Researcher: The target is [ribosomal protein bS18]-alanine N-acetyltransferase from Enterococcus.

Target sequence: MKITSKHFFETTALATELHQVAENSYTYGSPWTVDQFIADIRNEQSEYLILEKAHIAGFLGYHQFLDEMEIFNLVVHTDEKHQGLGATLLKELFRVAEEDQMSQILLEVRVSNFSAQNLYLSHGFEIIARRKNYYQAPVEDALIMIKKVRPTLVK

Starting minibinder: MSKKYKEKFREIFRELKGNYDNPKKRLELFYEFFELADELYEEAKKSGDEELLKKIDKLQKKNKKQLEDIEKEVKQ

Backbone model:
């Protein structure tokens, strides 16, 4: 089991696999088409932490801008759930955030997604806002969550 | 860097992700991005924040290729 970046993959092959993982994992299917994953993989602000076993078992897509990170996907393959892989991906993101001297990490989550909320809360995220009708199909509010990050004293 | 700049950049990136299939909208958002980055650069110059100046310069260089690619897309 290892975590790698988008740069070790051919773009179309990666997008196809990420779409497949997301399609099987989200209640309402993948939020993006394969072409939208291709576009995001090519986006210079987007990075990916890709957890591999025999295949892609999960991934965390995030955006890095100046001193901020924003998580836009945290996905664990349905067959790999209940093994702490979501926490493993989050902990790797925190290590990257410390190395890159980030100040904070943000995310949005459905108010009904208690499992994800509890994962984030137990890892130092706090709820800072609620956005009405943020999600569609079905319509639902989002919680905006933040984790403050401190640079590691070095070296 | 003030909270208002971070919020404005965040909004631009949110709209970008929502518009990957809309080249004209993406182009508008990238122009807004560079305009906002130029404003922040001038603020950092006035305050003498050399670390922020370097970060903004790197940020603009990273995104220049994407802007050029989008401009070509819109011409079609």
């Amino acid at each position: 089991m290892k975590i790698t970046s988008k740069h070790f993959f051919e773009t179309t092959a990666l997008a196809t696999e990420l779409h497949q993982v997301a399609e099987n994992s989200y209640t309402y299917g993948s939020p993006w088409t394969v072409d939208q994953f291709i576009a995001d993989i090519r986006n210079e602000q987007s990075e990916y932490l890709i957890l591999e076993k025999a295949h892609i078992a999960g991934f965390l897509g995030y955006h890095q801008f100046l001193d901020e990170m924003e998580i836009f996907n945290l996905v664990v393959h349905t067959d790999e759930k209940h093994q702490g892989l979501g926490a493993t991906l989050l902990k790797e993101l925190f290590r990257v955030a410390e190395e890159d001297q980030m100040s904070q990490i943000l995310l949005e989550v459905r108010v009904s997604n208690f499992s994800a909320q509890n994962l984030y809360l137990s890892h130092g995220f706090e709820i800072i806002a609620r956005r009405k009708n943020y999600y569609q199909a079905p319509v639902e509010d989002a919680l905006i969550m933040i984790k403050k990050v401190r640079p590691t004293l070095v070296k | 860097m003030s909270k208002k700049y971070k919020e404005k950049f965040r909004e631009i990136f949110r709209e970008l992700k929502g518009n990957y299939d809309n080249p004209k909208k993406r182009l508008e958002l990238f122009y807004e991005f560079f305009e906002l980055a130029d404003e922040l650069y001038e603020e950092a110059k006035k305050s003498g924040d050399e670390e922020l100046l370097k970060k903004i310069d790197k940020l603009q260089k990273k995104n220049k290729k994407q802007l050029e690619d989008i401009e070509k897309e819109v011409k079609q």

Modeller: All the structures and binding effects we discuss are computed predictions, and none is a laboratory measurement.

Researcher: Does Y20L in the binder give stronger binding than the starting design?

Modeller: Yes, stronger binding is predicted. Leucine in this loop keeps tyrosine's contacts with target W32, Q36, A39 and D40, but gives up its hydrogen bonds to D40 and N43. Elsewhere, binder F9 and K55 now reach target L66, and binder R10 meets target F65, so the smaller side chain may let the helices settle closer. This mutant becomes the reference, the design we build on and compare against.

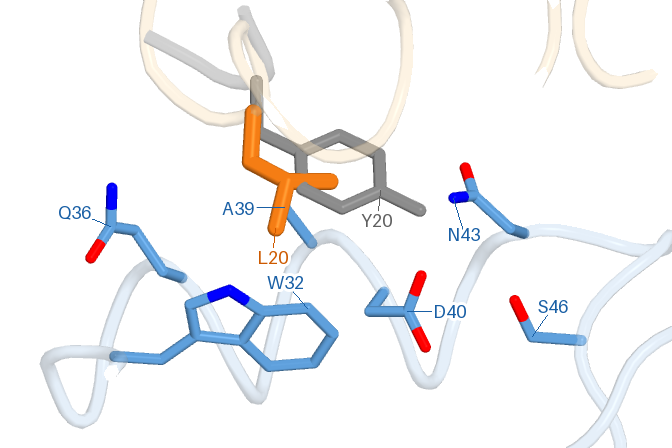
Y20L, with the old side chain gray, the new one orange and target residues, including W32, D40 and N43, blue. These views use one predicted model apiece and draw its polar contacts as dashes; the text follows the consensus of the predictions, so the two can differ.

Researcher: Is Q66D, in helix 3, likely to gain or lose affinity?

Modeller: Likely to gain. Aspartate loses glutamine's hydrogen bond to target N43, keeps the one to the E44 backbone and lies against both residues. It also brings a negative charge near E44, so the contacts don't readily explain the gain. Q66D joins the reference.

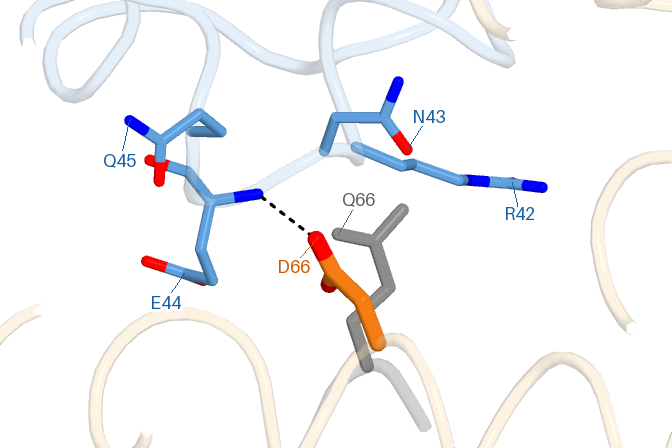
Q66D beside target N43, E44 and Q45.

Researcher: Would I regret ordering D66N, binding-wise?

Modeller: Not really; predicted binding is about the same. Asparagine removes the like-charge pairing with target E44 and restores the hydrogen bond to N43, while binder K65 comes against target E44. Negative charge therefore seems unnecessary here. The reference keeps D66.

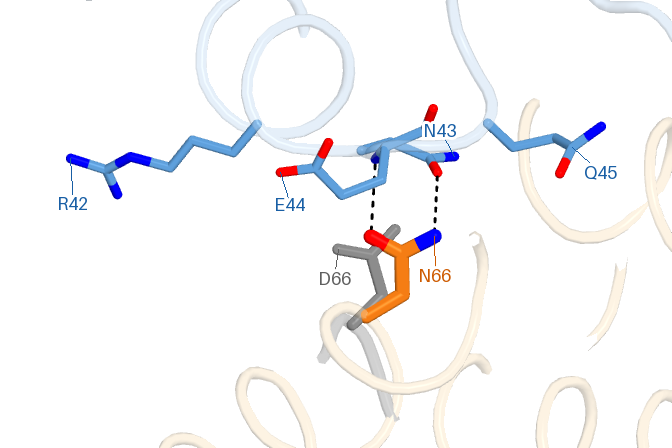
D66N beside target N43, E44 and Q45.

Researcher: Does F13D, in helix 1, strengthen binding?

Modeller: No, predicted binding is far weaker. The phenylalanine rests against target Q45, H63 and F65. The mutant can't be placed reliably, so its contacts are unknown, but a short, charged group is probably a poor substitute for a ring on this partly aromatic surface.

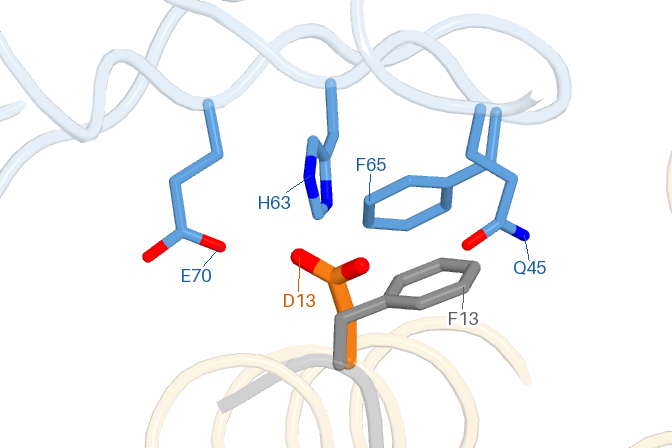
F13D with target Q45, H63, F65 and E70.

Researcher: Should N63R, in helix 3, gain or lose affinity?

Modeller: It is likely to lose affinity. Arginine touches and hydrogen-bonds to target Q45 just as asparagine does, while binder K65 replaces K62 against target E44. These small shifts offer no clear reason for the loss. N63 stays.

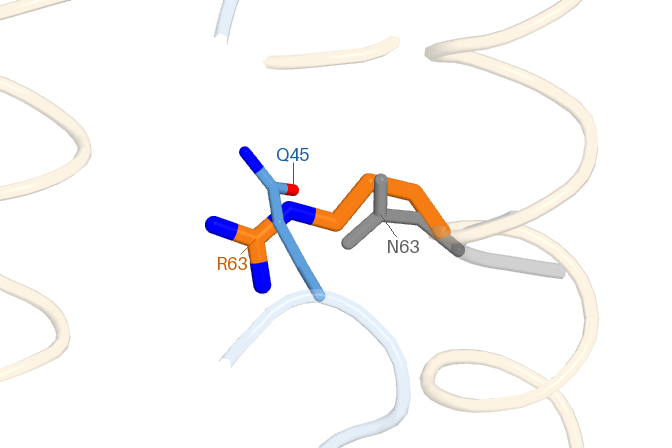
N63R next to target Q45.

Researcher: Is F13S with D66T an order I'd regret?

Modeller: Probably; modelled binding gets far worse. Serine hydrogen-bonds to target H63 and E70, but the ring's packing is gone, and binder R10 and L40 lose touch with target F65 and L66, respectively. Threonine at 66 retains the bond to the target's E44 backbone. Given F13D, I suspect the missing ring, though neither mutation is tested alone.

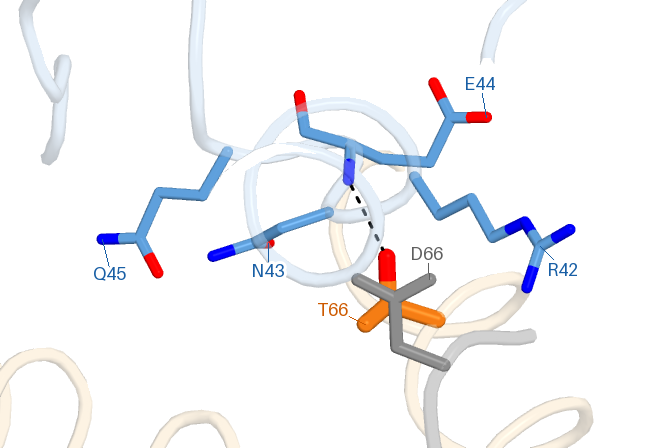
D66T near target N43, E44 and Q45.

Researcher: Does Q60K bind more strongly than the reference?

Modeller: No, its computed binding roughly matches the reference. Neither glutamine nor lysine at this helix 3 position makes a lasting contact with the target, which probably explains the indifference. Q60 stays.

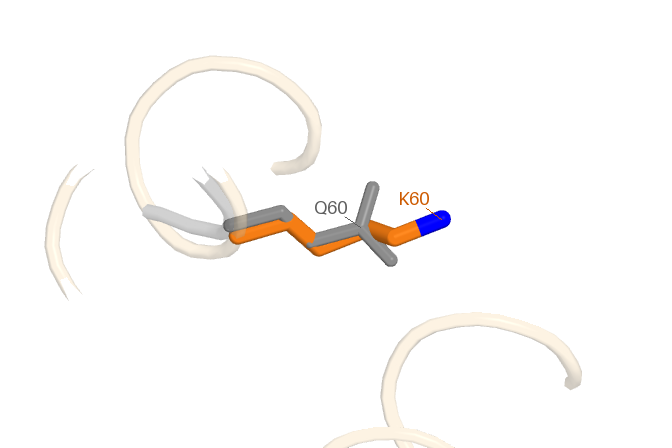
Q60K, with no target residue close enough to draw.

Researcher: How do you assess K54E, a gain or a loss of affinity?

Modeller: Likely neither; predicted affinity holds. This helix 3 residue has no persistent partner on the target before or after, so even a charge reversal seems to go unnoticed. We keep K54.

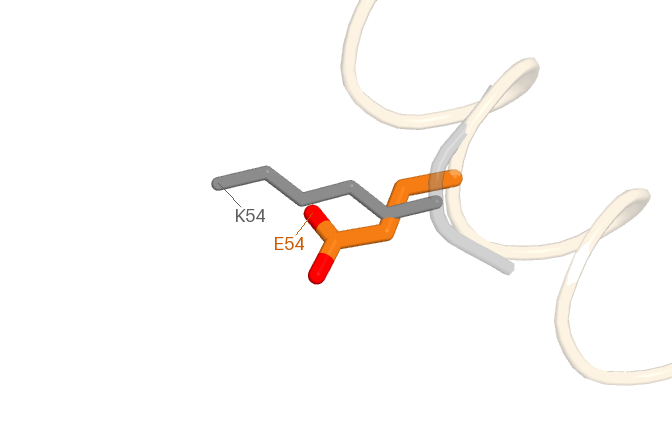
K54E, with no target residue near enough to show.

Researcher: Would I be sorry to order K17E, in helix 1?

Modeller: Probably; binding is predicted to worsen. Lysine lies along target W32 and F72, forms a salt bridge with D40 and hydrogen-bonds to S46. Glutamate keeps the aromatic neighbours and bonds to target H63, but puts a negative charge beside D40. Turning attraction into repulsion is the likely cost. Binder F13 also loses target H63, and binder R14 loses target Y134.

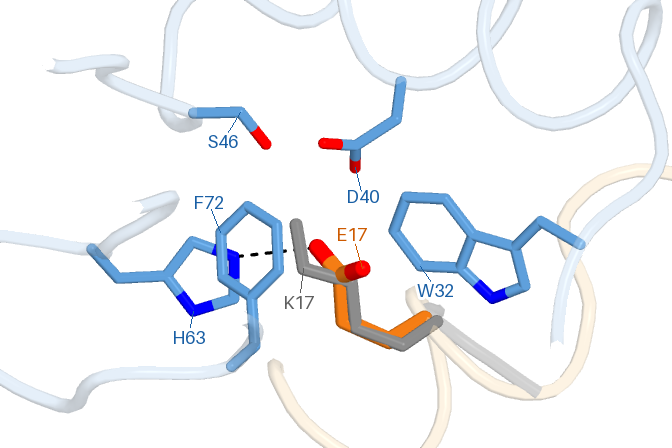
K17E among target W32, D40, S46, H63 and F72.

Researcher: Do F13V and R14Q together bring stronger binding?

Modeller: No, predicted binding weakens greatly. Of the ring's target partners, valine reaches only H63. Next door in helix 1, glutamine gives up arginine's salt bridge to target E108 and only grazes Y134. Binder K17 also switches its salt bridge from target D40 to E70. Either mutation could be responsible, although every mutant lacking F13 has fared far worse.

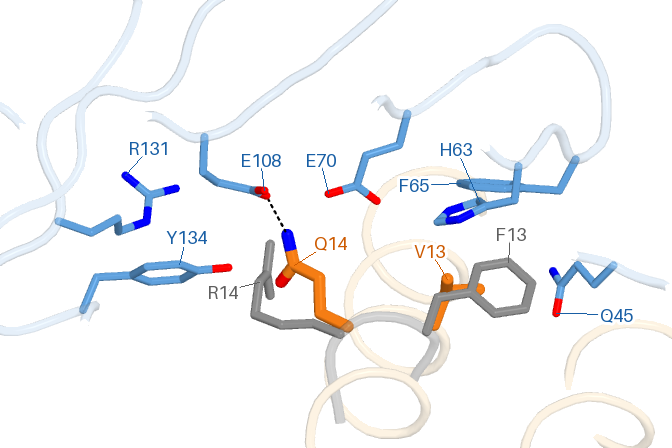
F13V and R14Q with target H63, F65, E108 and Y134.

Researcher: Is K17N with N63L likely to raise or lower affinity?

Modeller: Likely to lower it, by a lot. Asparagine at 17 touches only target W32, leaving D40, S46 and F72 behind. Leucine at 63 still meets target Q45, but its side chain cannot hydrogen-bond. Both sites lose polar interactions, and I can't divide the cost between them.

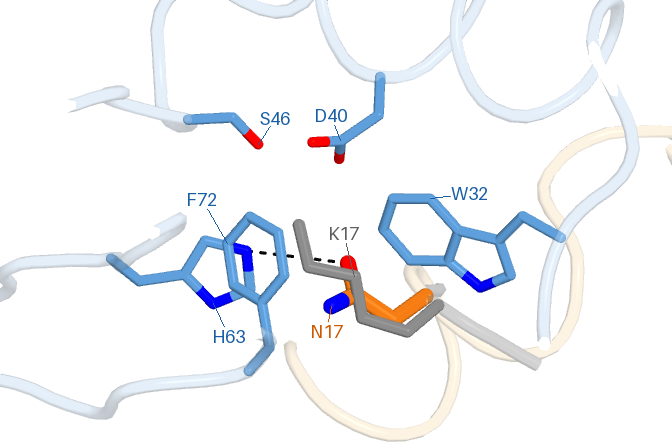
K17N among target W32, D40, S46 and F72.

Researcher: Is L20A something I'd regret ordering?

Modeller: Probably; expected binding is far worse. Leucine covers target W32, Q36, A39 and D40, whereas the alanine mutant has no trustworthy bound arrangement. Taken with Y20L, this suggests a preferred size: leucine fits better than tyrosine, but a lone methyl group is too little.

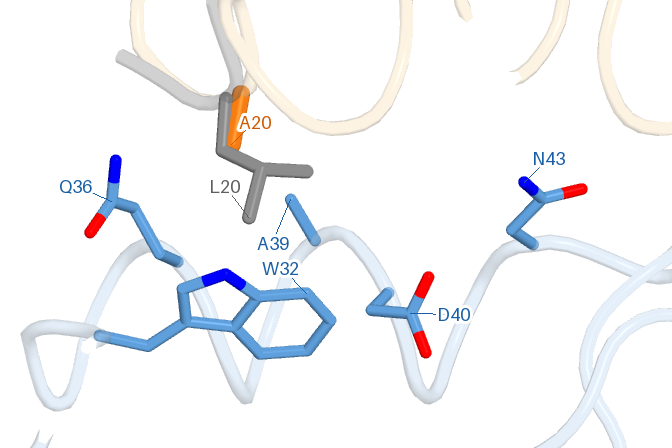
L20A facing target W32, Q36, A39 and D40.

Researcher: Does R10H with L59T improve on the reference?

Modeller: No, modelled binding weakens. In helix 1, R10 forms a salt bridge with target E68 and leans on F65 and L106; histidine trades those for a hydrogen bond to E70. In helix 3, threonine still touches target F65, as leucine does. Binder K6 picks up a bridge to target E68, apparently without making up the difference. The contacts point toward R10H, but it isn't isolated.

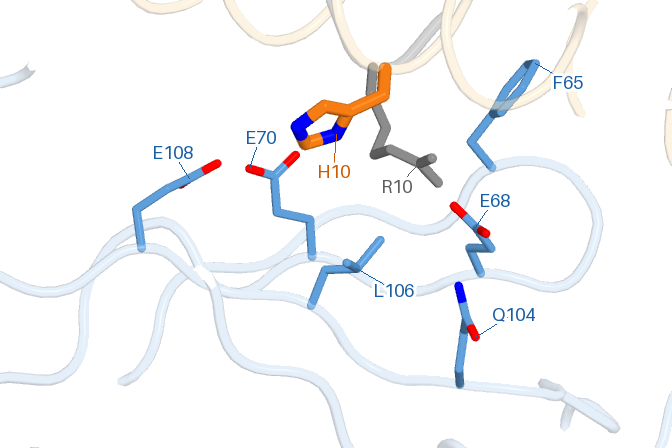
R10H with target F65, E68, E70 and L106.

Researcher: Which way is affinity likely to move with R14E?

Modeller: Likely down. Arginine pairs with target E108 and rests on Y134, despite the positive R131 nearby. Glutamate instead pairs with R131 and hydrogen-bonds to Y134. That looks like a fair exchange, so I can only infer that the E108 bridge and arginine's packing are worth more. R14 stays.

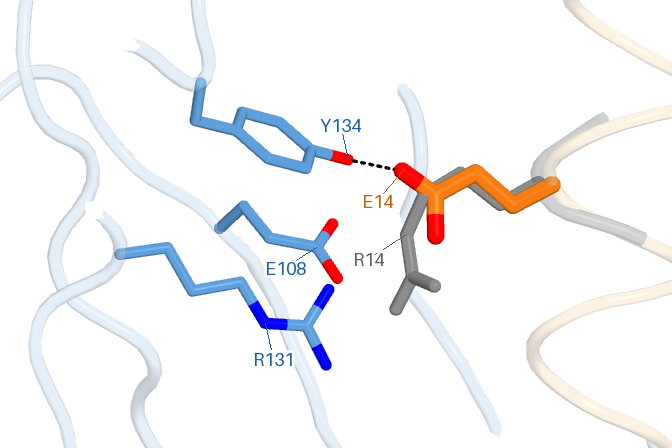
R14E with target E108, R131 and Y134.

Researcher: Would I regret ordering K55R with D69A, both in helix 3?

Modeller: No, the pair improves predicted binding. Arginine keeps lysine's contact with target L66 and adds hydrogen bonds to the backbones of L66 and Q101, a job that suits its broad guanidinium group. Binder S2 also bonds to the backbone of target K155, and binder L52 meets target V154. Position 69 makes no sustained contact either way, so K55R is the more plausible cause, though D69A could act indirectly. Both enter the reference.

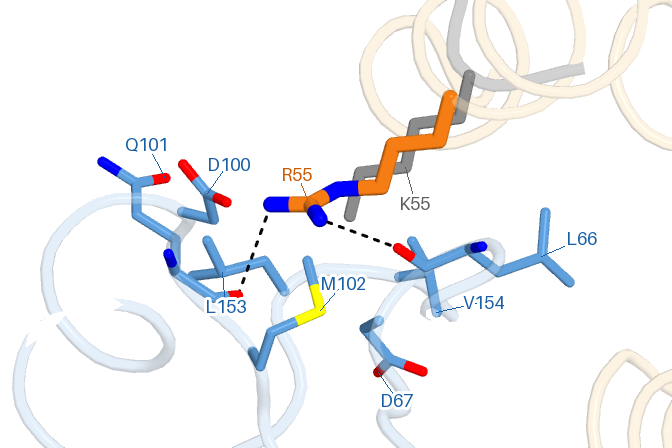
K55R near target L66, Q101 and V154.

Researcher: Does S2V, at the start of helix 1, tighten binding?

Modeller: No, predicted binding is about level with the reference. Valine exchanges serine's hydrogen bond to the target's K155 backbone for packing against V154 and K155, and binder K6 gains a salt bridge to target E68. The changes may cancel out. S2 stays.

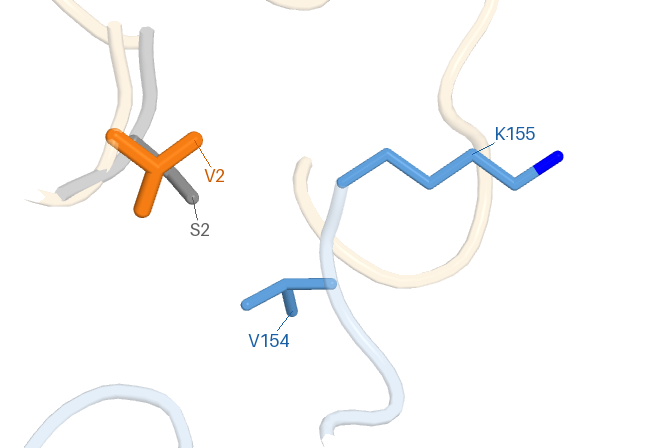
S2V beside target V154 and K155.

Researcher: Would you expect L59G to gain or lose affinity?

Modeller: It is expected to gain. Leucine sits against target F65 and L66, while glycine hardly reaches F65. However, F33 in binder helix 2 now meets target F65, and binder E11 forms a salt bridge with target R131. Some contacts go, including binder R10 with target F65 and the hydrogen bond from binder R26 to target N43. Glycine usually destabilizes a helix, but here the space may let the binder reseat. L59G is carried forward.

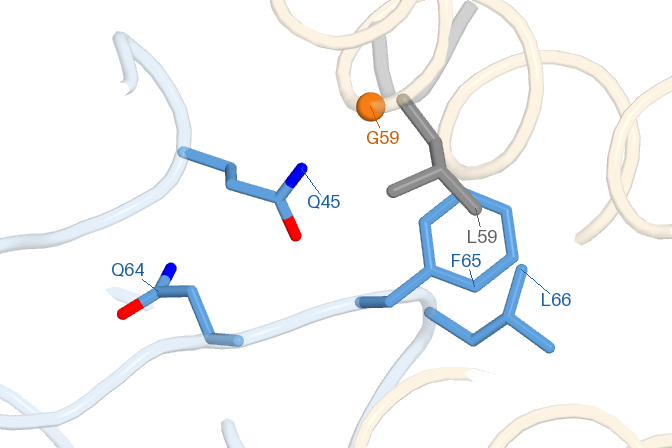
L59G with target Q45, Q64, F65 and L66.

Researcher: On this reference, is N63R an order I'd regret?

Modeller: Not really; computed binding is essentially unchanged. Asparagine now only brushes target Q45 and F65. Arginine presses against both and hydrogen-bonds to Q45 and the Q64 backbone, but binder D49 and E51 lose target K155 and L153, respectively. Room left by G59, a helical turn away, might explain why a previously harmful mutation is tolerated, though the reference differs elsewhere too. We keep N63.

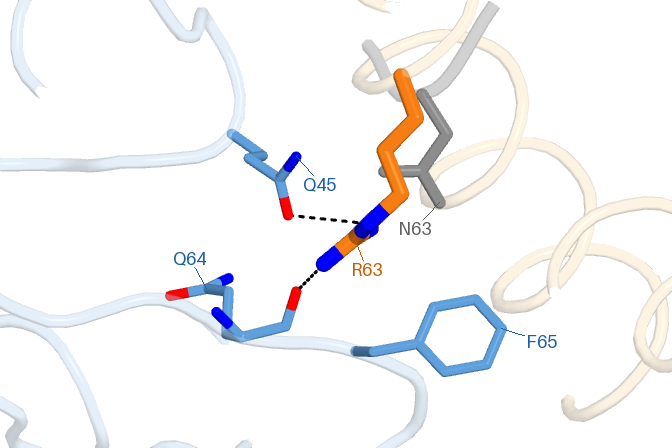
N63R with target Q45, Q64 and F65.

Researcher: Does F9T, in helix 1, lead to stronger binding?

Modeller: No, binding is predicted to weaken. Phenylalanine spans target F65 and L66, while threonine reaches only F65. Binder S2, K3 and K6 gain contacts at the target's C-terminus, and binder D49 loses its contact there. The rearrangement apparently can't replace the larger hydrophobic side chain.

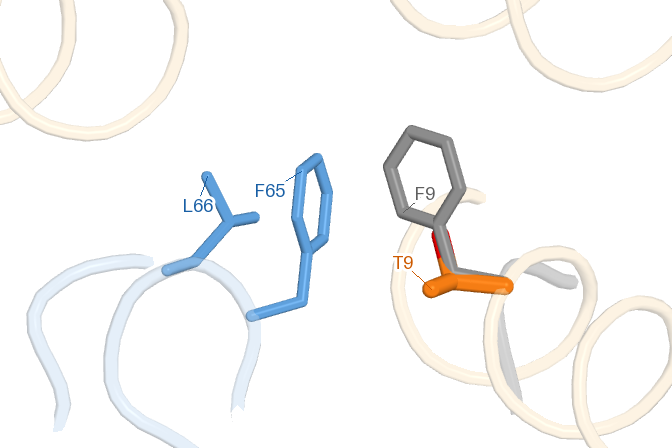
F9T beside target F65 and L66.

Researcher: Which design comes out best overall?

Modeller: The one carrying Y20L, K55R, L59G, Q66D and D69A. Its predicted binding is far better than the starting design's, and its interface is modelled with confidence.

Final sequence: MSKKYKEKFREIFRELKGNLDNPKKRLELFYEFFELADELYEEAKKSGDEELLKRIDKGQKKNKKDLEAIEKEVKQ

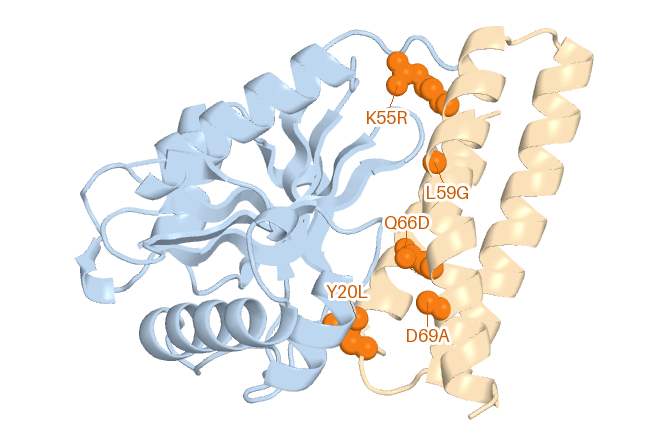
The final complex, with the target pale blue, the binder pale orange and side chains that differ from the start as orange spheres.

Researcher: What does this target want from a binder?

Modeller: The predictions favor large hydrophobic side chains on helix 1, with binder F9 and F13 covering the target patch around H63, F65 and L66. They also favor long, positive side chains alongside: binder K17 for target D40, binder R14 for target E108 and, less certainly, binder R10 for target E68. At loop position 20, a medium-sized hydrophobic residue does best against target W32 and its neighbours.

On binder helix 3, they favor glycine over leucine at 59, and aspartate or asparagine at 66, beside target N43 and E44. Arginine at 55, reaching the target backbone, looks useful too, though its predicted gain comes together with D69A. Binder positions 2, 54 and 60 tolerate the substitutions tried, while arginine at 63 is harmful or neutral depending on the background.

The predictions argue against replacing either helix 1 phenylalanine with a small residue, trimming position 20 to alanine, or reversing the charge at 14 or 17. In these models, a new hydrogen bond does not make up for losing one of those anchors.